Engineer: The target is Ubiquitin-like protein 3.

Target sequence: MSSHVPADMINLRLILVSGKTKEFLFSPNDSASDIAKHVYDNWPMDWEEEQVSSPNILRLIYQGRFLHGNVTLGALKLPFGKTTVMHLVARETLPEPNSQGQRNREKTGESNCCVIL

Starting nanobody: EVQLVESGGGVVQPGGSLRLSCAASGFTGEILFMYWYRQAAGIERELIASIATGIRPRYVDSVKGRFTISRDNSENTMYLQMNSLRAEDTGLYYCASAIILIYGDRVSLGHYWGQGTLVTVSS

Computed backbone of the complex, before any changes:
């Protein structure tokens, strides 16, 4: 019954550090940031012990890499109608090769991103 | 080569206090979660406290109000302040951690354990 994944949706199984999992449906237009906010706003009841203080600290890991917030599921070419596994972790800093300016030198918000996805 | 090393265990009288430390080393990366577990003789290992960035510290009911988990400024050492100790707190105390290891543009999530530090509460 609930194993059906709509043919035009992408099913993500998110795994927490604790090992808990939950599946969510998304469209190809949803970005990593959209996914983090959606999960935060719809935080599962059985994940109460892992409740975070802000969606801004949630990060997705896919195939051994953190997803940049602007990366969409469509850009990753994920299969429709199938389940894709990602880790969902909480951290305050995203390790990007050229975005290590954690302070005033971090004023790269306007164009210094090294990721073209 | 990731190592978690506990220290601070010992023998104390009931009502006494101990401060356990857990130092993490041997990696390039970030600690996501730190945990304290304990194991009394004949009982399975029990999670008693956890701490993580952006997540409220959690405690099992039997230690709430008596034990406090914290991290130092480096975030590679955490502590368990144990106050008002009771005989039933006797056991082997383990540090555990979920750590993101960083290798260039790739990362790996691992779970690691220390060897334990013995706490004995007896008169």
């Amino acid at each position: 019954m609930s194993s059906h994944v709509p043919a035009d949706m992408i099913n993500l199984r998110l795994i927490l550090v604790s090992g808990k999992t939950k599946e969510f449906l998304f469209s190809p237009n949803d970005s990593a940031s959209d996914i983090a906010k959606h999960v935060y706003d719809n935080w599962p009841m059985d994940w109460e012990e892992e409740q975070v203080s802000s969606p801004n600290i949630l990060r997705l890991i896919y195939q051994g890499r953190f997803l940049h917030g602007n990366v969409t599921l469509g850009a990753l070419k994920l299969p429709f109608g199938k389940t894709t596994v990602m880790h969902l972790v909480a951290r305050e800093t995203l390790p990007e090769p050229n975005s290590q300016g954690q302070r005033n030198r971090e004023k790269t918000g306007e164009s210094n991103c090294c990721v073209i996805l | 080569e990731v190592q978690l090393v506990e220290s601070g265990g010992g023998v104390v009288q009931p009502g006494g206090s101990l401060r356990l430390s857990c130092a993490a080393s041997g990696f390039t990366g970030e600690i996501l979660f730190m945990y304290w577990y304990r194991q009394a003789a004949g009982i399975e290992r029990e999670l008693i406290a956890s701490i993580a960035t952006g997540i409220r510290p959690r405690y099992v009911d039997s230690v709430k109000g008596r034990f406090t988990i914290s991290r130092d400024n480096s975030e590679n050492t955490m502590y368990l302040q144990m106050n008002s100790l009771r005989a039933e707190d006797t056991g082997l105390y383990y540090c555990a951690s979920a750590i993101i290891l960083i290798y260039g543009d790739r990362v790996s999530l691992g779970h690691y354990w220390g060897q334990g530090t013995l706490v004995t509460v007896s008169s």

Analyst: All structures and binding outcomes here are computed predictions, not laboratory measurements.

Engineer: Numbering each chain sequentially, the first round changes the binder's isoleucine 55 to proline and isoleucine 100 to arginine. What happens?

Analyst: The variant comes out far behind in the prediction. Ile55 in CDR2 rests against the target's Glu50 and Val52, and Ile100 in CDR3 against its Phe66. With the swaps, no reliable binding arrangement emerges. Proline may distort its loop, or arginine may suit the nonpolar contact poorly.

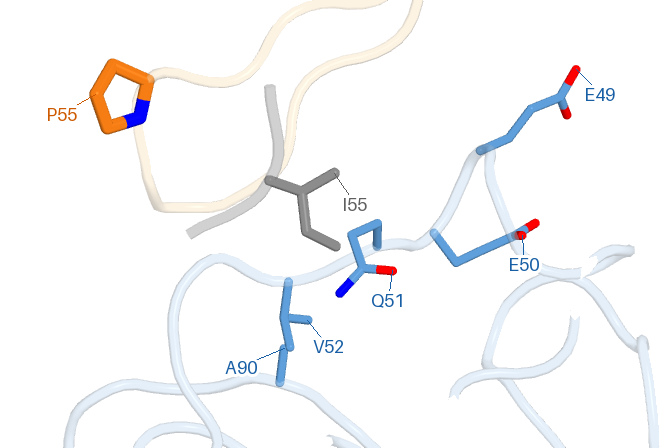
Isoleucine 55 to proline, overlaid on the earlier pose, with the old side chain gray, the new one orange and target residues including Glu50 and Val52 blue. Dashes in these pictures mark polar contacts in a single prediction; the discussion ignores those that don't recur across predictions.

Engineer: What about aspartate 105 to tryptophan and valine 107 to glutamate, in CDR3?

Analyst: That is predicted to be very damaging. Asp105 forms a salt bridge with the target's Arg65, while Val107 lies against its Ile61, Gly64 and Phe66. The variant cannot be placed confidently, plausibly because it loses a charge pair and brings charge to a hydrophobic patch.

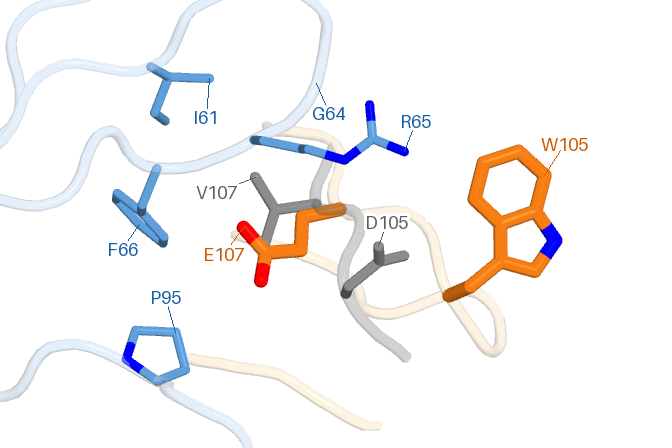
Aspartate 105 to tryptophan and valine 107 to glutamate, overlaid on the earlier pose, with target Ile61, Arg65 and Phe66.

Engineer: And isoleucine 55 to methionine with aspartate 105 to serine?

Analyst: This pair comes out behind in the prediction. Serine cannot keep the salt bridge to target Arg65, and flexible methionine may settle less well against target Glu50 and Val52. With the pose uncertain, both are inferences.

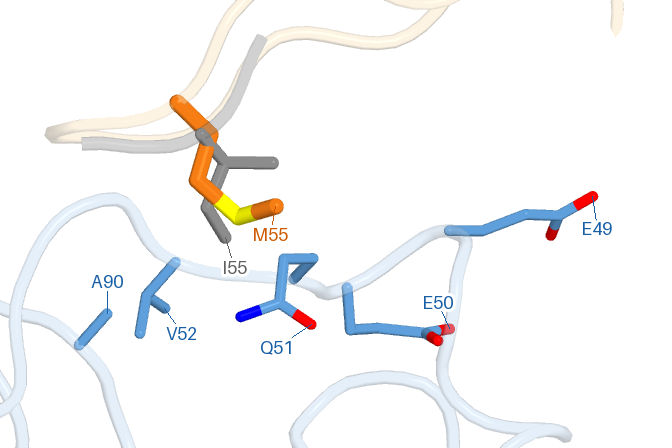
Isoleucine 55 to methionine, overlaid on the earlier pose, with target Glu50 and Val52.

Engineer: How do leucine 32 to asparagine and leucine 109 to glycine fare?

Analyst: They are predicted to be very harmful. Leu32 in CDR1 covers the target's Val17 and Val89, while Leu109 in CDR3 grazes its Val17 and His87. The variant has no dependable pose, perhaps because both swaps withdraw hydrophobic surface from that area.

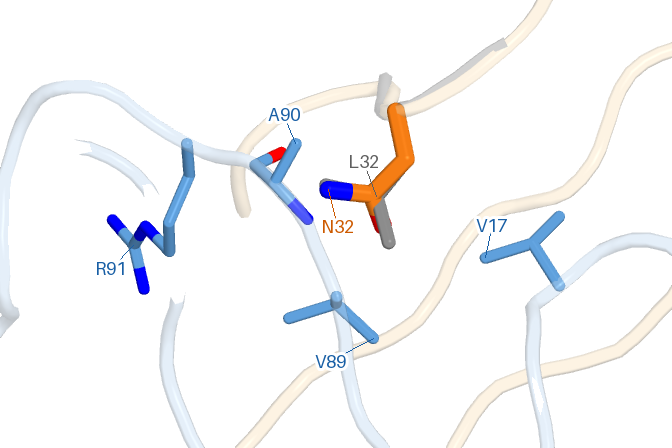
Leucine 32 to asparagine, overlaid on the earlier pose, with target Val17 and Val89.

Engineer: What about isoleucine 55 to valine and leucine 109 to isoleucine?

Analyst: Together they come out ahead in the prediction, giving a new working design. The binder shifts, and Ile109 sits against target Val17 and His87, which leucine only brushed. Val55 keeps the contact with target Glu50 but loses Val52. Isoleucine's different branching may improve the fit, though neither swap is tested alone.

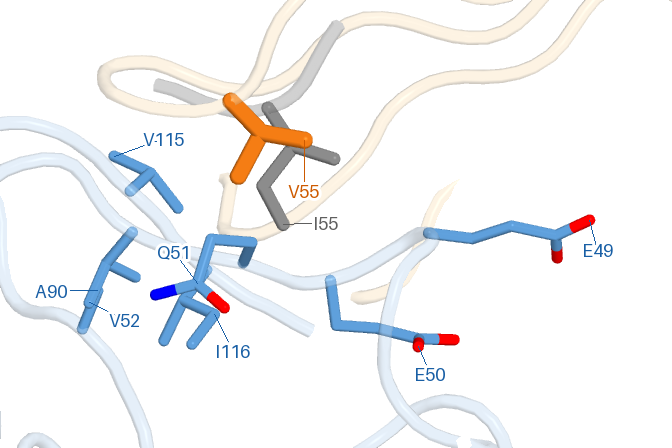
Isoleucine 55 to valine, with target Glu49, Glu50 and Val52.

Engineer: From there, isoleucine 31 to methionine and valine 107 to aspartate?

Analyst: The prediction puts that far behind. Ile31 in CDR1 has no lasting target contact, whereas Val107 touches the target's Ile61 and Phe66 and shares a backbone hydrogen bond with its Gly64. No trustworthy pose remains. As with glutamate, an acid on this nonpolar patch is the likelier cause.

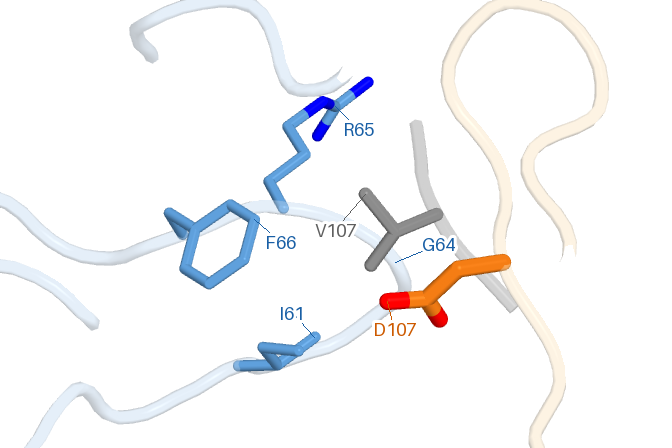
Valine 107 to aspartate, with target Ile61, Gly64, Arg65 and Phe66.

Engineer: How about glutamate 30 to isoleucine with arginine 106 to methionine?

Analyst: This round is predicted to be severely damaging. Glu30 in CDR1 forms a salt bridge with target Arg91. Arg106 in CDR3 hydrogen-bonds to the backbone of target Gln63 and lies against target Arg65 despite their like charges. Nonpolar side chains offer neither salt bridge nor comparable hydrogen bonding, which may explain why no clear pose is found.

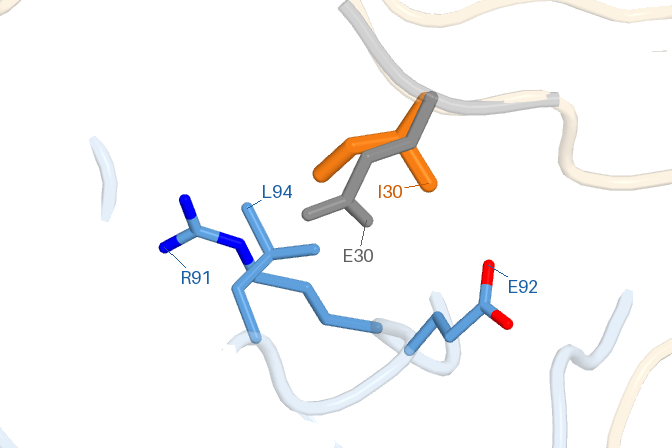
Glutamate 30 to isoleucine, overlaid on the earlier pose, with target Arg91, Glu92 and Leu94.

Engineer: And valine 107 to tyrosine alone?

Analyst: It comes out behind in the prediction. Tyr107 keeps the backbone bond to target Gly64 and the contact with Phe66, but loses Ile61. The binder's Arg106 also stops resting on target Arg65, while its Thr53 gains target Glu92. The site seems to prefer a compact nonpolar side chain.

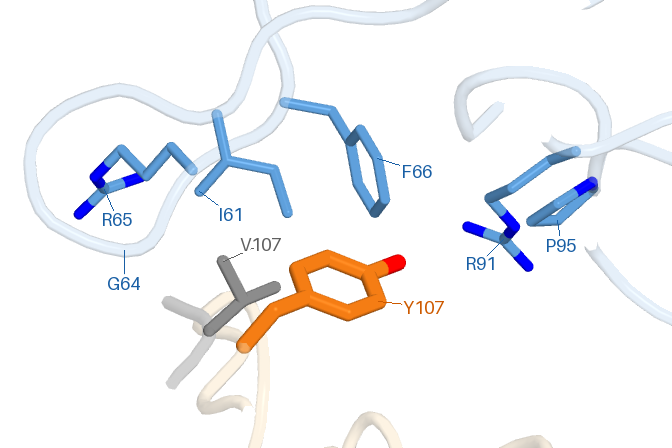
Valine 107 to tyrosine, with target Ile61, Gly64, Arg65 and Phe66.

Engineer: What do glutamate 30 to leucine and isoleucine 31 to phenylalanine do?

Analyst: They are predicted to be highly harmful. Leucine cannot pair with the charge of target Arg91, and Ile31 has no stable contact to lose. The variant's placement is unresolved, so the phenylalanine's part is unclear.

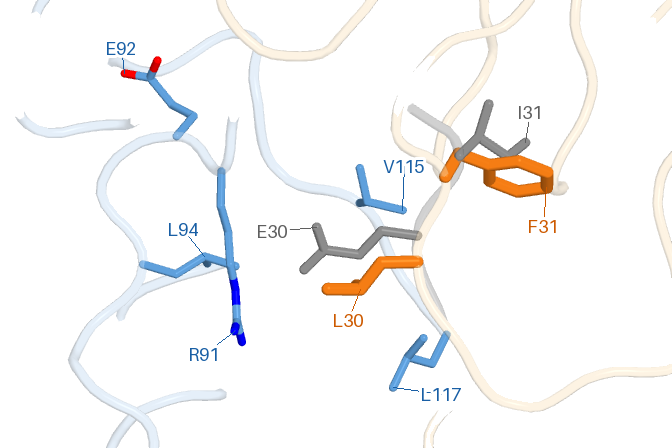
Glutamate 30 to leucine and isoleucine 31 to phenylalanine, with target Arg91, Val115 and Leu117.

Engineer: What about isoleucine 109 to valine?

Analyst: Valine comes out behind in the prediction. Where Ile109 sits against target Val17 and His87, Val109 merely skims target Val17 and Ile61. The pose shifts and the binder's Thr53 gains target Glu92, but valine appears too short to maintain the packing.

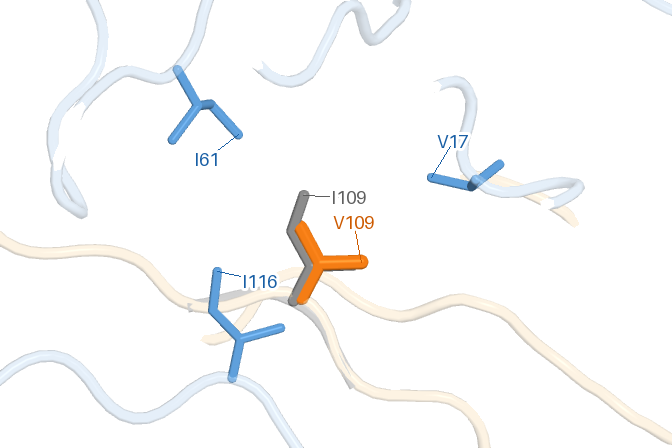
Isoleucine 109 to valine, with the old binder overlaid on the new pose beside target Val17, Ile61 and Ile116.

Engineer: Next, phenylalanine 33 to proline and isoleucine 109 to asparagine?

Analyst: That combination is predicted to be very damaging. Phe33 in CDR1 touches the target's Val17, Ile116 and Leu117, and Ile109 its Val17 and His87. The variant finds no convincing placement. Proline could strain the backbone, and polar asparagine may substitute poorly for isoleucine.

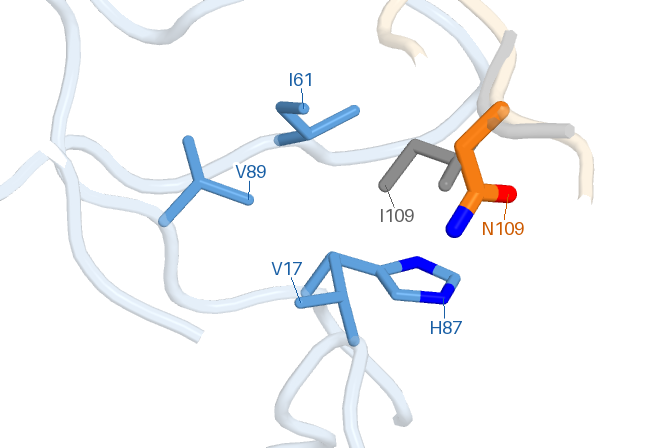
Isoleucine 109 to asparagine, overlaid on the earlier pose, with target Val17 and His87.

Engineer: And glutamate 30 to leucine by itself?

Analyst: Alone, it still comes out far behind in the prediction. It is enough to leave the pose uncertain without any swap at binder position 31, which suggests that the salt bridge to target Arg91 matters.

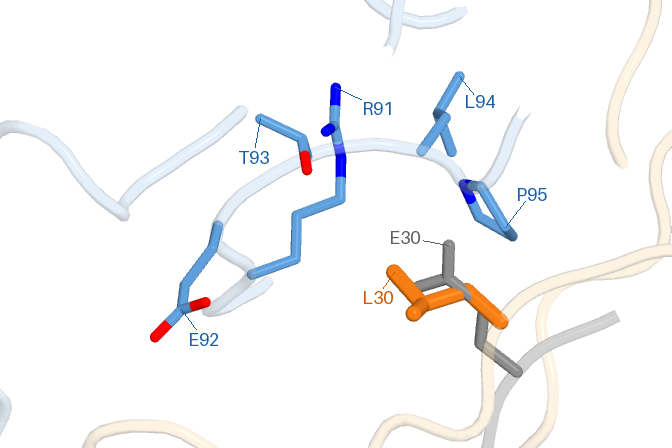
Glutamate 30 to leucine, with target Arg91, Glu92 and Thr93.

Engineer: How does phenylalanine 33 to alanine fare?

Analyst: It is predicted to be advantageous and joins the working design. Ala33 gives up the ring's contacts with target Val17, Ile116 and Leu117, and the binder's Ile109 also loses Val17. In the shifted pose, however, Thr53 in CDR2 settles against target Ala90, Arg91 and Glu92. Removing the ring may let the binder seat itself better.

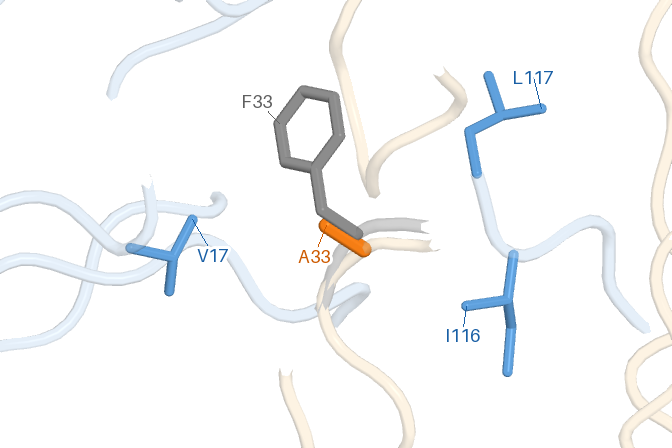
Phenylalanine 33 to alanine, with target Val17, Ile116 and Leu117.

Engineer: Then alanine 52 to threonine with isoleucine 100 to leucine?

Analyst: The pair is predicted to be helpful, and both carry forward. Thr52 in CDR2 lightly touches target Val17, where alanine has no steady contact, and Leu100 stays against target Phe66. As the pose shifts, the hydrogen bond from the binder's Arg58 moves from the backbone of target Glu48 to that of Glu49. These small changes do not reveal which swap matters.

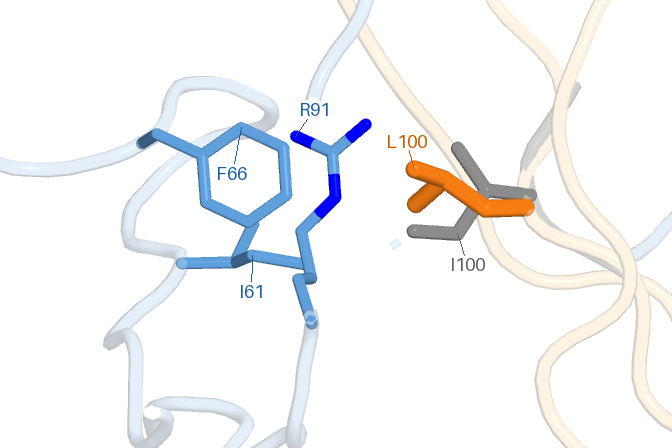
Isoleucine 100 to leucine, with the old binder overlaid on the new pose beside target Ile61, Phe66 and Arg91.

Engineer: What about glutamate 30 to tyrosine and glycine 110 to phenylalanine?

Analyst: They come out behind the working design in the prediction. Tyr30 leans on target Arg91 without a salt bridge, and CDR3 position 110 has no lasting contact either way. The binder shifts, with Thr53 losing target Arg91 and Glu92 and Arg58 regaining the backbone of target Glu48. Packing seems an incomplete substitute for charge pairing.

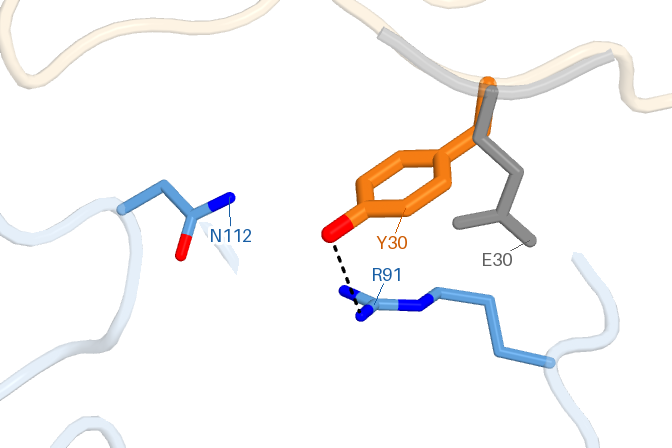
Glutamate 30 to tyrosine, with the old binder overlaid on the new pose beside target Arg91 and Asn112.

Engineer: And glycine 110 to serine with tyrosine 112 to serine?

Analyst: These are predicted to be tolerated, coming out about level, so the working design stays unchanged. Neither CDR3 position steadily engages the target before or after, which may be why. The pose does move, and the binder's Arg58 adds a hydrogen bond to the backbone of target Glu48.

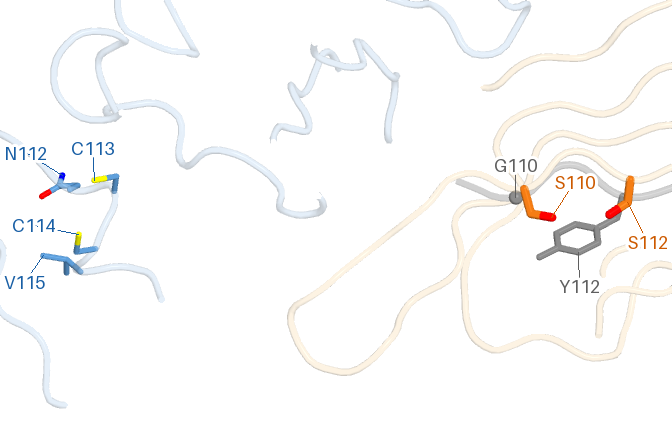
Glycine 110 to serine and tyrosine 112 to serine, with target Asn112, Cys113, Cys114 and Val115.

Engineer: What does glutamate 30 to alanine do?

Analyst: It is predicted to be harmful. Ala30 loses the salt bridge to target Arg91 and makes no stable contact instead. The binder shifts and its Arg58 gains the backbone of target Glu48, apparently without making up the loss.

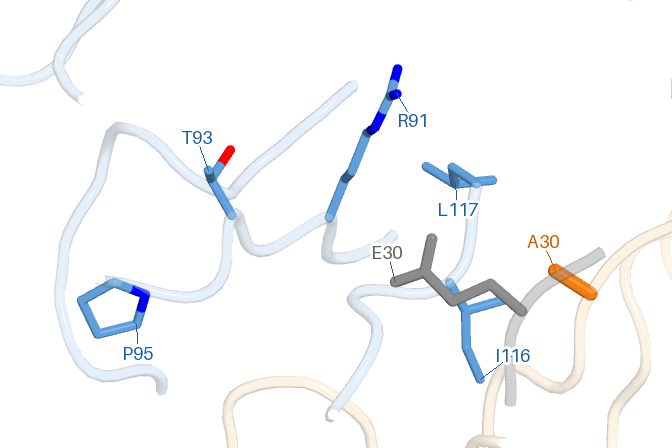
Glutamate 30 to alanine, with target Arg91, Thr93 and Pro95.

Engineer: Which design is best overall?

Analyst: The one carrying phenylalanine 33 to alanine, alanine 52 to threonine, isoleucine 55 to valine, isoleucine 100 to leucine and leucine 109 to isoleucine. It comes out far ahead of the start in the prediction, with a confidently modelled interface.

Its sequence: EVQLVESGGGVVQPGGSLRLSCAASGFTGEILAMYWYRQAAGIERELIASITTGVRPRYVDSVKGRFTISRDNSENTMYLQMNSLRAEDTGLYYCASAILLIYGDRVSIGHYWGQGTLVTVSS

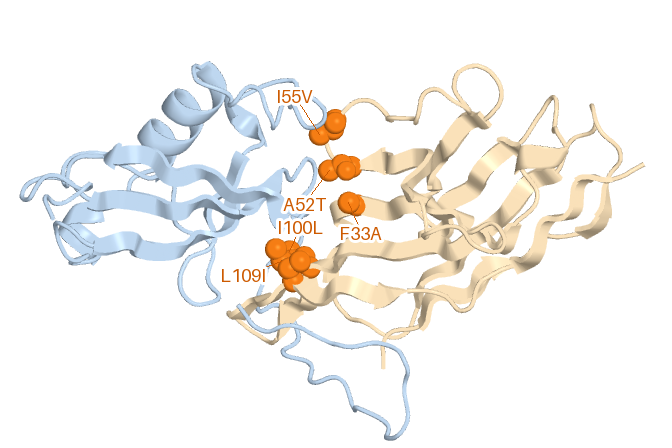
The whole final complex, with the target pale blue, the binder pale orange and side chains that differ from the start as orange spheres.

Engineer: What does this target want from a binder?

Analyst: The predictions favor glutamate at binder position 30, facing target Arg91, and compact valine at 107, against target Ile61 and Phe66 with a backbone bond to Gly64. They prefer isoleucine to valine at 109, beside target His87, and alanine to phenylalanine at 33. Single swaps support each of these choices.

Evidence from paired swaps is less direct. It favors nonpolar Leu32 on target Val17 and Val89, Val55 on target Glu50 and Val52, and Leu100 on target Phe66, along with acidic Asp105 facing target Arg65 and Arg106 bonding to the backbone of target Gln63. The binder's Thr53, Gly54 and Arg58 are never varied, but they add packing around target Arg91 and hydrogen bonds to the backbones of target Ser53 and Glu49.

The predictions disfavor removing the charge at binder position 30, putting an acid or a bulky ring at 107, and shortening 109. With less certainty, they also argue against proline at 33 or 55, asparagine at 32 or 109, and arginine at 100.